# Designing a minibinder for a Sphingobacterium response regulator transcription factor

Target sequence: MKEVKMAVILDDEKLFANSFSLLLEKYKIFEHVLVFNQFNEMINYLIQEERKNIHFFLDYFLGDNNGASVLQDIKRLAKHSHFIFLSSTTSPHIIHNMLQVRPNGIISKSCEISSLIACIKAVEINELYIEESLKVLIDNAHKDSIVFSQREIQLLYLFMSGLSIAQAAEKACLSTHTIITYRKKMMAKANCHSIVQLLKIAKDHGIIN

Starting binder: DDPDLAPYRNLLVNRFGENPDLFDRVLAEYRRAVAEGAAGYSEREQRIAREILREAKRIQEALA

Predicted starting complex, target first:
């Protein structure tokens, strides 16, 4: 009896998620393809789901959460599944942070179909798949790059939006002292002396958009 | 080249053009996004849908 294959897509952009779902159906790799636009909706589904061996296709940018933190939660609920990040960015730092949570694959949202199929085949035999174009970016970044954690990247986006320290602390659910400490550490890591310099360096290095 | 469009363009041009039924199903979603406004779709998604629908028409005319 053939095991039913399932794919689960988590992406808050409905147009992309629905189109990607149809792409997966076209190649008849998965009997069921489910789309979730919100993390909590997917988690509520997974609590009741008994299937193992689910292929997850996760967007990294999920509103207030990033895909890396989401992956840890999903791994606890859906053991023995395969976790693939869909990257809309070429930022080496974001891709590096994806790697830190040990996904089974990382591919671009603009990937060739051959890369998608290769990724699915590789993760099914428990081999890590990284799209070649992204792999080159990661290799180059390790030589001379500044590395920021997932929390630090979240804070960079808050600073880029023009929020005050108090507003950033409220949104991040941190004390103002903690925000100031993160900012100081990030500026030291980037060897700069102002938030304006920090944001420019982060943009120049592809850490933020 | 608009980086916001690249993932959508890749799906539409390079993946669905080989299957007319899927191509039509994808475009129907995009048409709903521009017809219904903000309900269920962000302003960014609506912009993308408009651009992709224009691009899809150009692609279909070029293939004719």

All structures and binding effects described here are computed predictions, and none has been measured.

1. Binder Arg15 to Phe is expected to help. The arginine lies against target Leu23 and Ile113, forms a salt bridge with Glu112 and hydrogen-bonds to the Cys111 backbone. Phenylalanine gives up those polar links, keeps the hydrophobic contacts and gains a hydrogen bond from its own backbone to target Lys26. This patch seems to prefer a nonpolar partner. The candidate becomes the baseline.

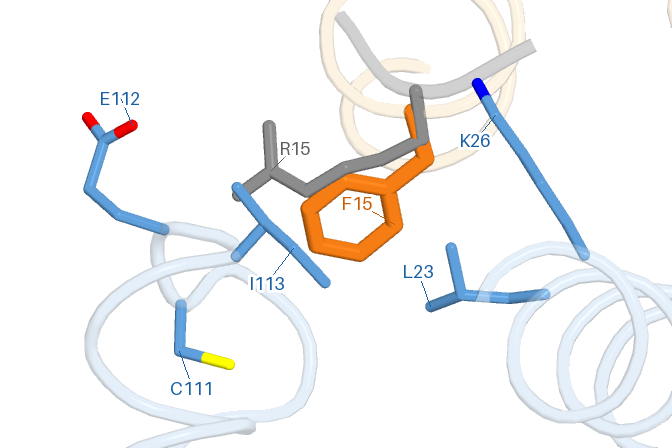
Binder Arg15 (old, gray) to Phe (new, orange), with target Leu23, Lys26, Cys111, Glu112 and Ile113 in blue. Here and below, any dashes link polar atoms that lie close in one sampled model; only those that persist from model to model count as bonds in the text.

2. Binder Phe15 to Leu leaves predicted binding about the same. Leucine still meets target Leu23 but loses Ile113, and the backbone hydrogen bond to target Lys26 passes to binder Asn14. A ring is apparently not essential here. The baseline keeps Phe15.

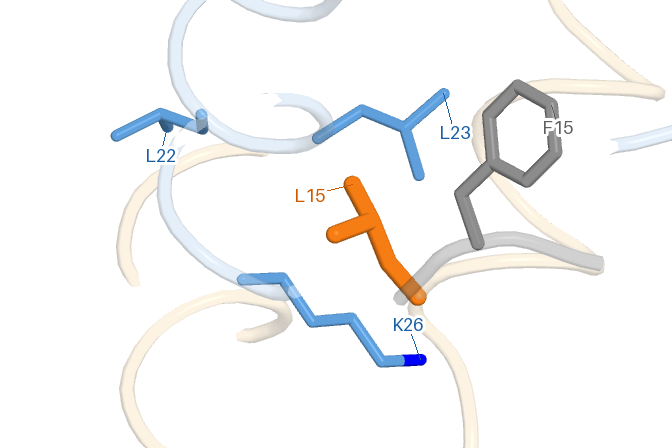
Binder Phe15 to Leu, with the old binder laid onto the new pose, beside target Leu22, Leu23 and Lys26.

3. Binder Leu22 to Phe with Glu45 to Trp is far less likely to bind, by the model. The candidate cannot be placed reliably on the target. In the baseline, binder Leu22 rests against target Lys26, while Glu45 hydrogen-bonds to the backbone of target Lys14 and Leu15. A bulky indole could hardly reproduce those bonds, though the pair does not isolate the cause. Both substitutions are dropped.

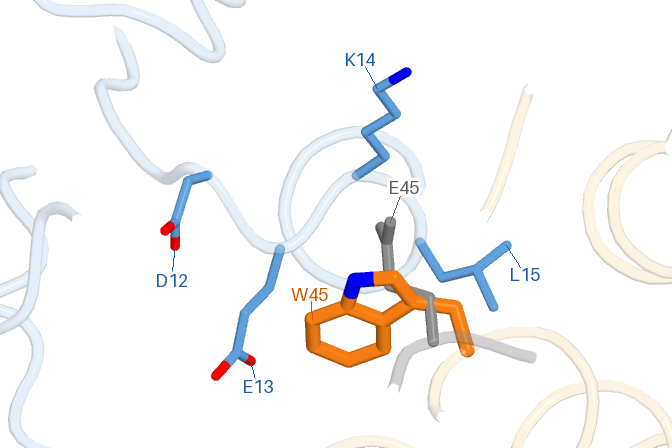
Binder Glu45 to Trp, with target Asp12, Glu13, Lys14 and Leu15.

4. Binder Asn10 to Arg with Tyr41 to Arg comes out behind in the prediction. Arg10 exchanges hydrogen bonds to the backbone of target Lys109 and Cys111 for one to Ser110. Arg41 only grazes target Lys14 and Leu15, which the tyrosine covers, and neighboring binder Gly40 loses its backbone hydrogen bond to Lys14. Either substitution could be responsible, and neither is kept.

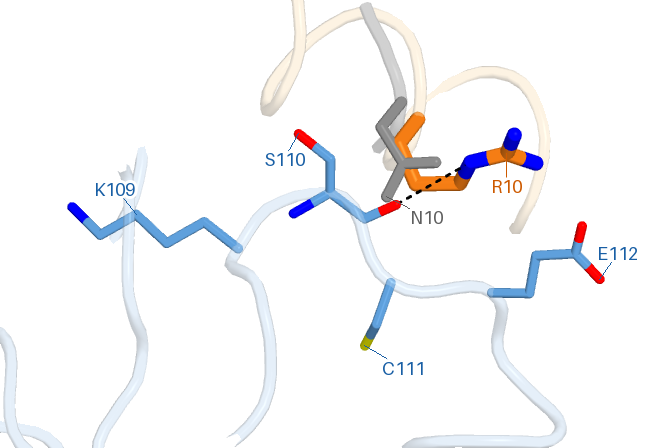
Binder Asn10 to Arg, with target Lys109, Ser110, Cys111 and Glu112.

5. Binder Arg25 to Met makes no real difference to the prediction. On the second helix, methionine settles against target Leu22 and Lys26, where arginine only brushes Leu22. Target Leu15 meanwhile gains binder Ile48 as a partner but loses Glu29 and Ala33, so the changes may cancel. Arg25 stays.

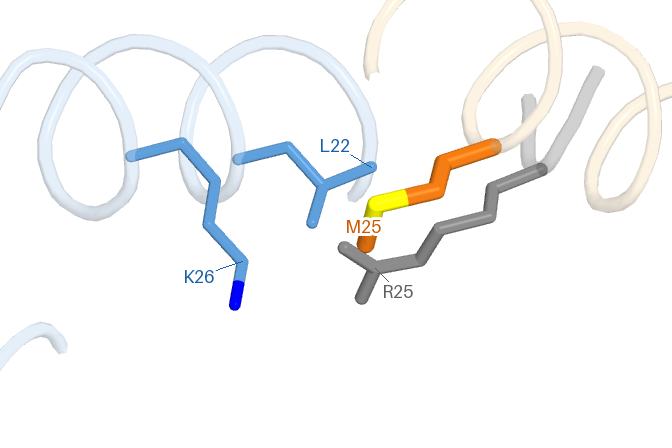
Binder Arg25 to Met, with target Leu22 and Lys26.

6. Binder Phe15 to Met comes out level with the baseline in the prediction. Like leucine, methionine keeps target Leu23 and loses Ile113. Covering Leu23 with a hydrophobic side chain appears to matter more than the exact shape. Phe15 is retained.

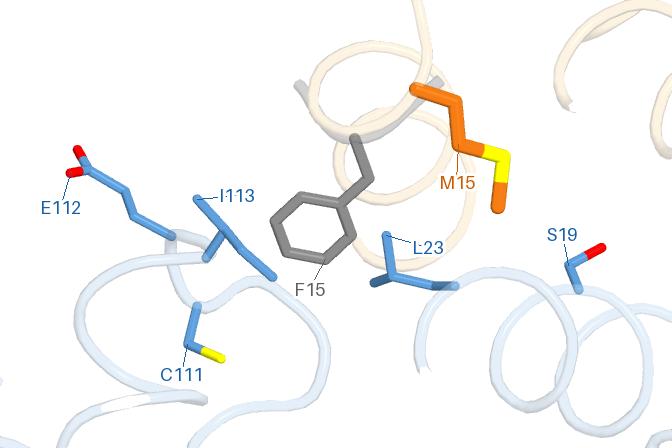
Binder Phe15 to Met, with target Ser19, Leu23, Cys111, Glu112 and Ile113.

7. Binder Leu11 to Gly with Arg44 to Val is predicted to weaken binding severely. No dependable bound arrangement emerges. In the baseline, Leu11 nestles among target Phe16, Ser19, Phe20 and Leu23, and Arg44 forms a salt bridge with target Glu13. Glycine would leave that largely hydrophobic site empty and may loosen the first helix, while valine cannot pair with a charge. These effects are not separated, and both substitutions are discarded.

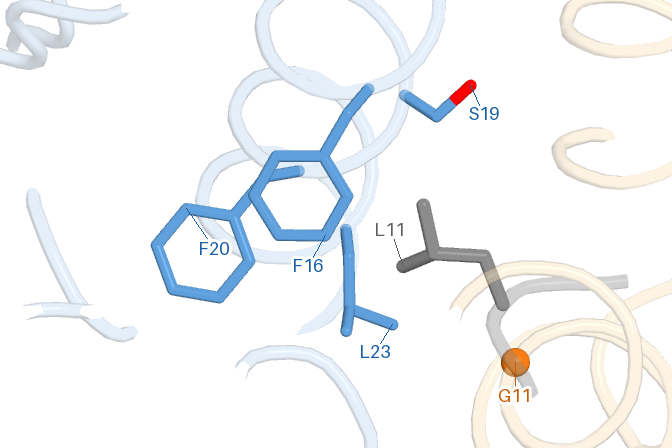
Binder Leu11 to Gly, with target Phe16, Ser19, Phe20 and Leu23.

8. Binder Tyr8 to Glu with Glu45 to Asp gives a much poorer predicted binder. Again, its position on the target is uncertain. Tyr8 normally lies over target Leu15 and Phe16 and hydrogen-bonds to Glu13, so glutamate would remove a ring and bring like charges together. Asp45 keeps its charge but may be too short to reach the target backbone. Either could explain the loss, and the baseline stands.

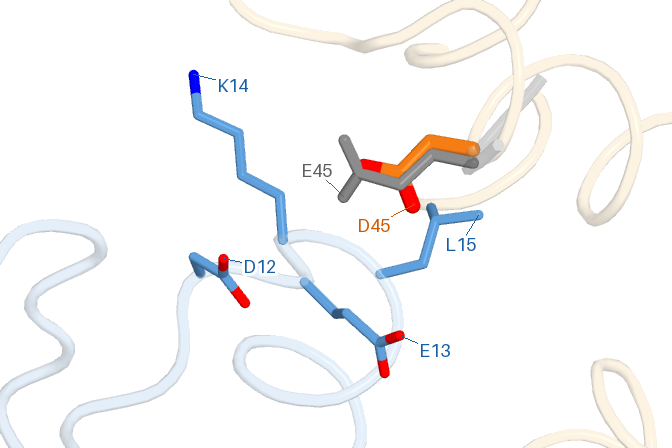
Binder Glu45 to Asp, with target Asp12, Glu13, Lys14 and Leu15.

9. Binder Val26 to Phe is predicted to strengthen binding greatly. Valine, on the second helix, scarcely reaches target Ser19 and Leu22, whereas the ring rests against Ser19. Binder Asn14 also gains target Leu23 and a backbone hydrogen bond to Lys26, and binder Phe15 gains target Leu22, although binder Glu29 and Ala33 lose target Leu15. The larger side chain may fill spare room and reseat its neighbors. This is the new baseline.

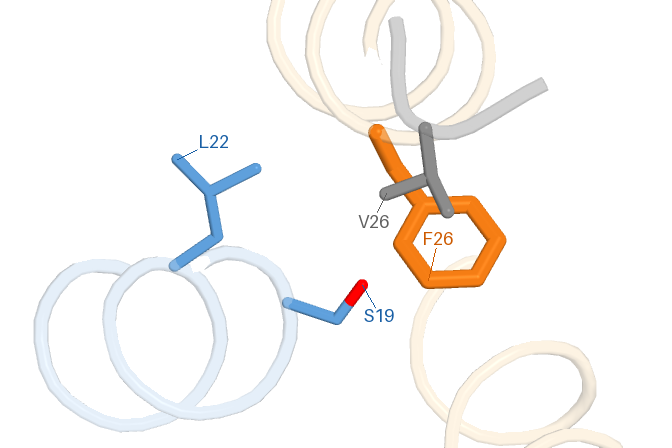
Binder Val26 to Phe, with target Ser19 and Leu22.

10. Binder Glu45 to Gln is expected to hurt badly. Glutamine, on the third helix, keeps the hydrogen bond to the target Leu15 backbone but loses the one to Lys14 and the contact with Glu13. The binder shifts, pulling its Pro7 away from target Phe16 and Lys109. Since the side chains are nearly the same size, the likely requirement is a carboxylate, whose oxygens can both accept hydrogen bonds from backbone NH groups. Glu45 stays.

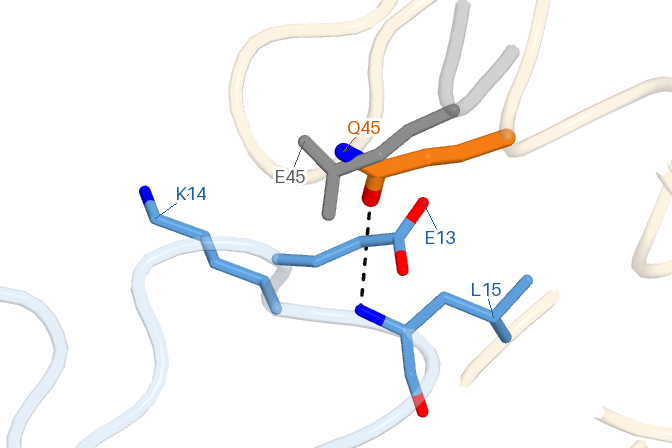
Binder Glu45 to Gln, with target Glu13, Lys14 and Leu15.

11. Binder Ala6 to Ser is about as likely to bind as the baseline, by the model. Serine hydrogen-bonds to target Ser110, which alanine hardly meets. Such a bond at the edge of an interface may be worth little more than the bonds to water it replaces. Ala6 remains.

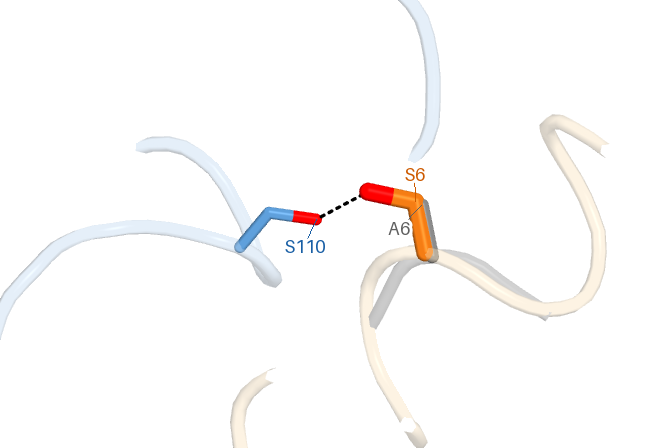
Binder Ala6 to Ser, with target Ser110.

12. Binder Glu45 to Arg falls far behind in the prediction. Arginine makes a salt bridge with target Glu13 but loses the hydrogen bonds to the Lys14 and Leu15 backbone, and binder Tyr8 loses its bond to the target Phe16 backbone. As with glutamine, the result suggests that the site needs glutamate's acceptor oxygens. The substitution is not kept.

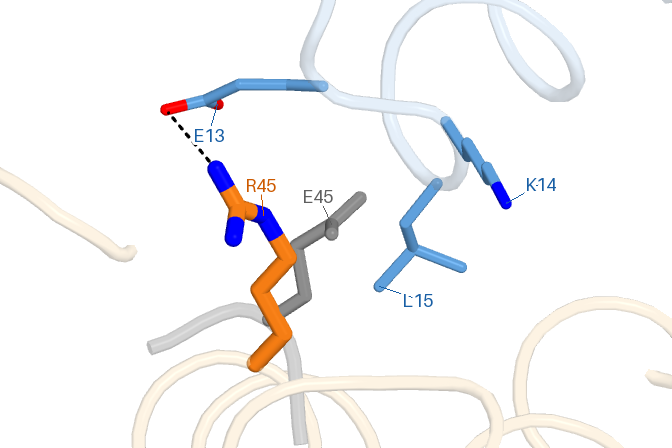
Binder Glu45 to Arg, with target Glu13, Lys14 and Leu15.

13. Binder Leu12 to Phe with Glu29 to Leu makes a better predicted binder. Leu29 trades a hydrogen bond to target Asn18 for close contact with Asn18 and Ser19. Binder Leu22 gains target Leu22, while binder Phe26 eases away from Ser19. Position 12 has no consistent target contact before or after, though it could act within the binder's fold. The credit cannot be divided, and both substitutions enter the baseline.

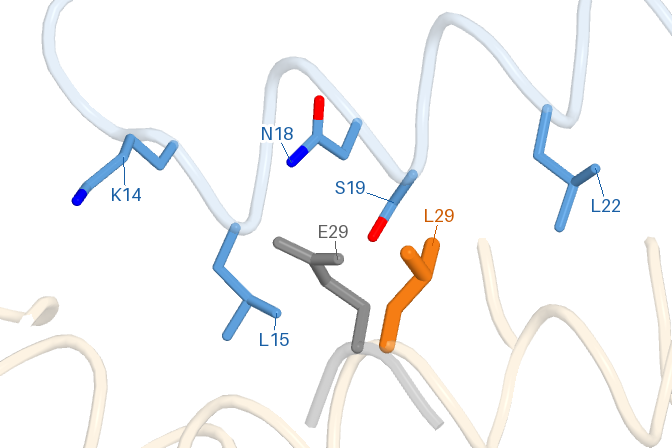
Binder Glu29 to Leu, with target Lys14, Leu15, Asn18, Ser19 and Leu22.

14. Binder Ala6 to Glu is expected neither to help nor to hurt. Glutamate makes fuller contact with target Ser110 than alanine does. Together with the serine result, this suggests a tolerant position on the rim. The baseline keeps Ala6.

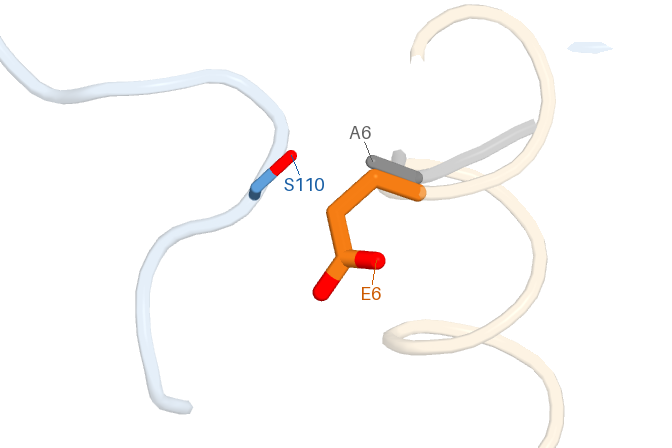
Binder Ala6 to Glu, with target Ser110.

15. Binder Phe15 to Tyr with Phe26 to Lys is much less likely to bind, by the model. Tyr15 touches target Ile113 but gives up Leu22, Leu23 and Lys26. The new binder Lys26 reaches target Ser19, while binder Leu11 loses Ser19 and Asn14 loses target Leu23. Adding a hydroxyl and a charge to a mostly nonpolar region probably disrupts it, though each one's share is unknown. Both phenylalanines stay.

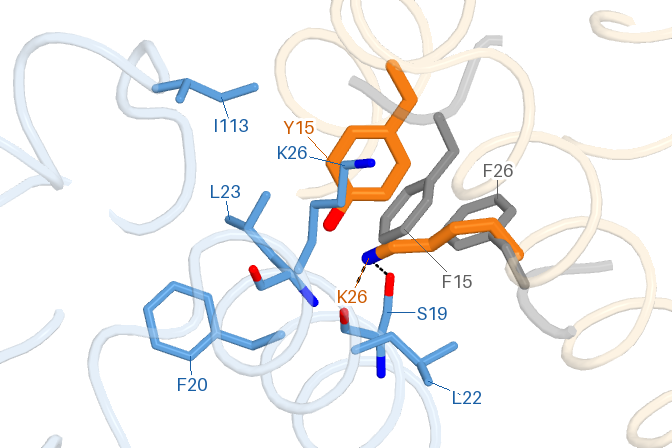
Binder Phe15 to Tyr and Phe26 to Lys, with target Ser19, Phe20, Leu22, Leu23, Lys26 and Ile113.

16. Binder Leu22 to Phe with Arg44 to Ile leaves predicted binding essentially unchanged. Phe22 keeps target Leu22 and Lys26 and adds Glu25, while Ile44 loses the salt bridge with target Glu13. Unless these effects offset each other, both positions are tolerant. That points to Trp45 and Gly11 as the likelier problems in candidates 3 and 7, although those had an earlier baseline. Neither substitution is adopted.

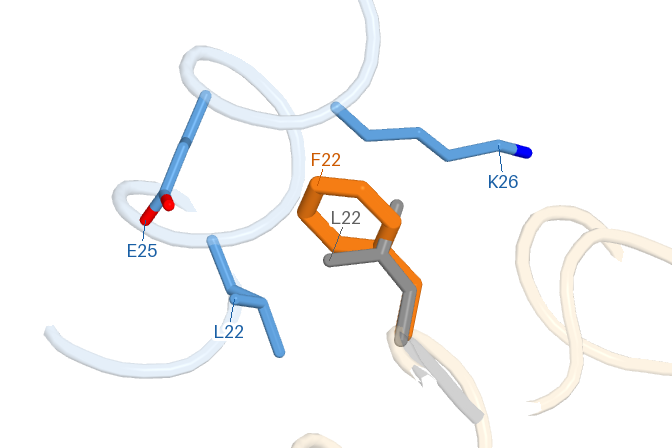
Binder Leu22 to Phe, with target Leu22, Glu25 and Lys26.

The best design is candidate 13, which carries Leu12 to Phe, Arg15 to Phe, Val26 to Phe and Glu29 to Leu. It is a far better predicted binder than the starting sequence, and its interface is modelled with confidence.

Final binder: DDPDLAPYRNLFVNFFGENPDLFDRFLALYRRAVAEGAAGYSEREQRIAREILREAKRIQEALA

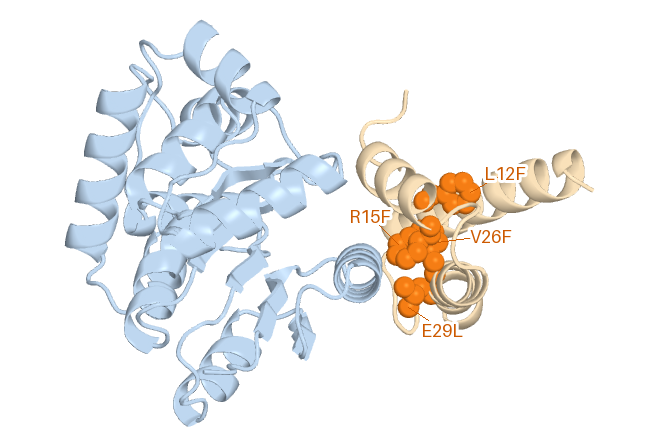
The whole final complex, with the target in pale blue, the binder in pale orange and side chains that differ from the start as orange spheres.

The predictions favor a binder that covers the target's helical face from Leu15 to Leu23 with mostly nonpolar side chains. Binder position 15 suits Phe, Leu or Met against target Leu23. Position 26 does much better with Phe than with Val, perhaps indirectly, since its final target contacts are light. Leu29 beside target Asn18 and Ser19 is favored together with Phe12. Binder Leu11 and Tyr8, both against target Phe16, look worth preserving, though each is changed only as part of a pair.

The clearest polar preference is binder Glu45, bonded to the backbone of target Lys14 and Leu15. Binder Asn10 and Tyr41 are also best left alone, while positions 6 and 25, and probably 22 and 44, allow some variety. The predictions argue against replacing Glu45, stripping the side chain from position 11, or making positions 15 and 26 polar together. An extra hydrogen bond or salt bridge is not in itself enough to improve predicted binding.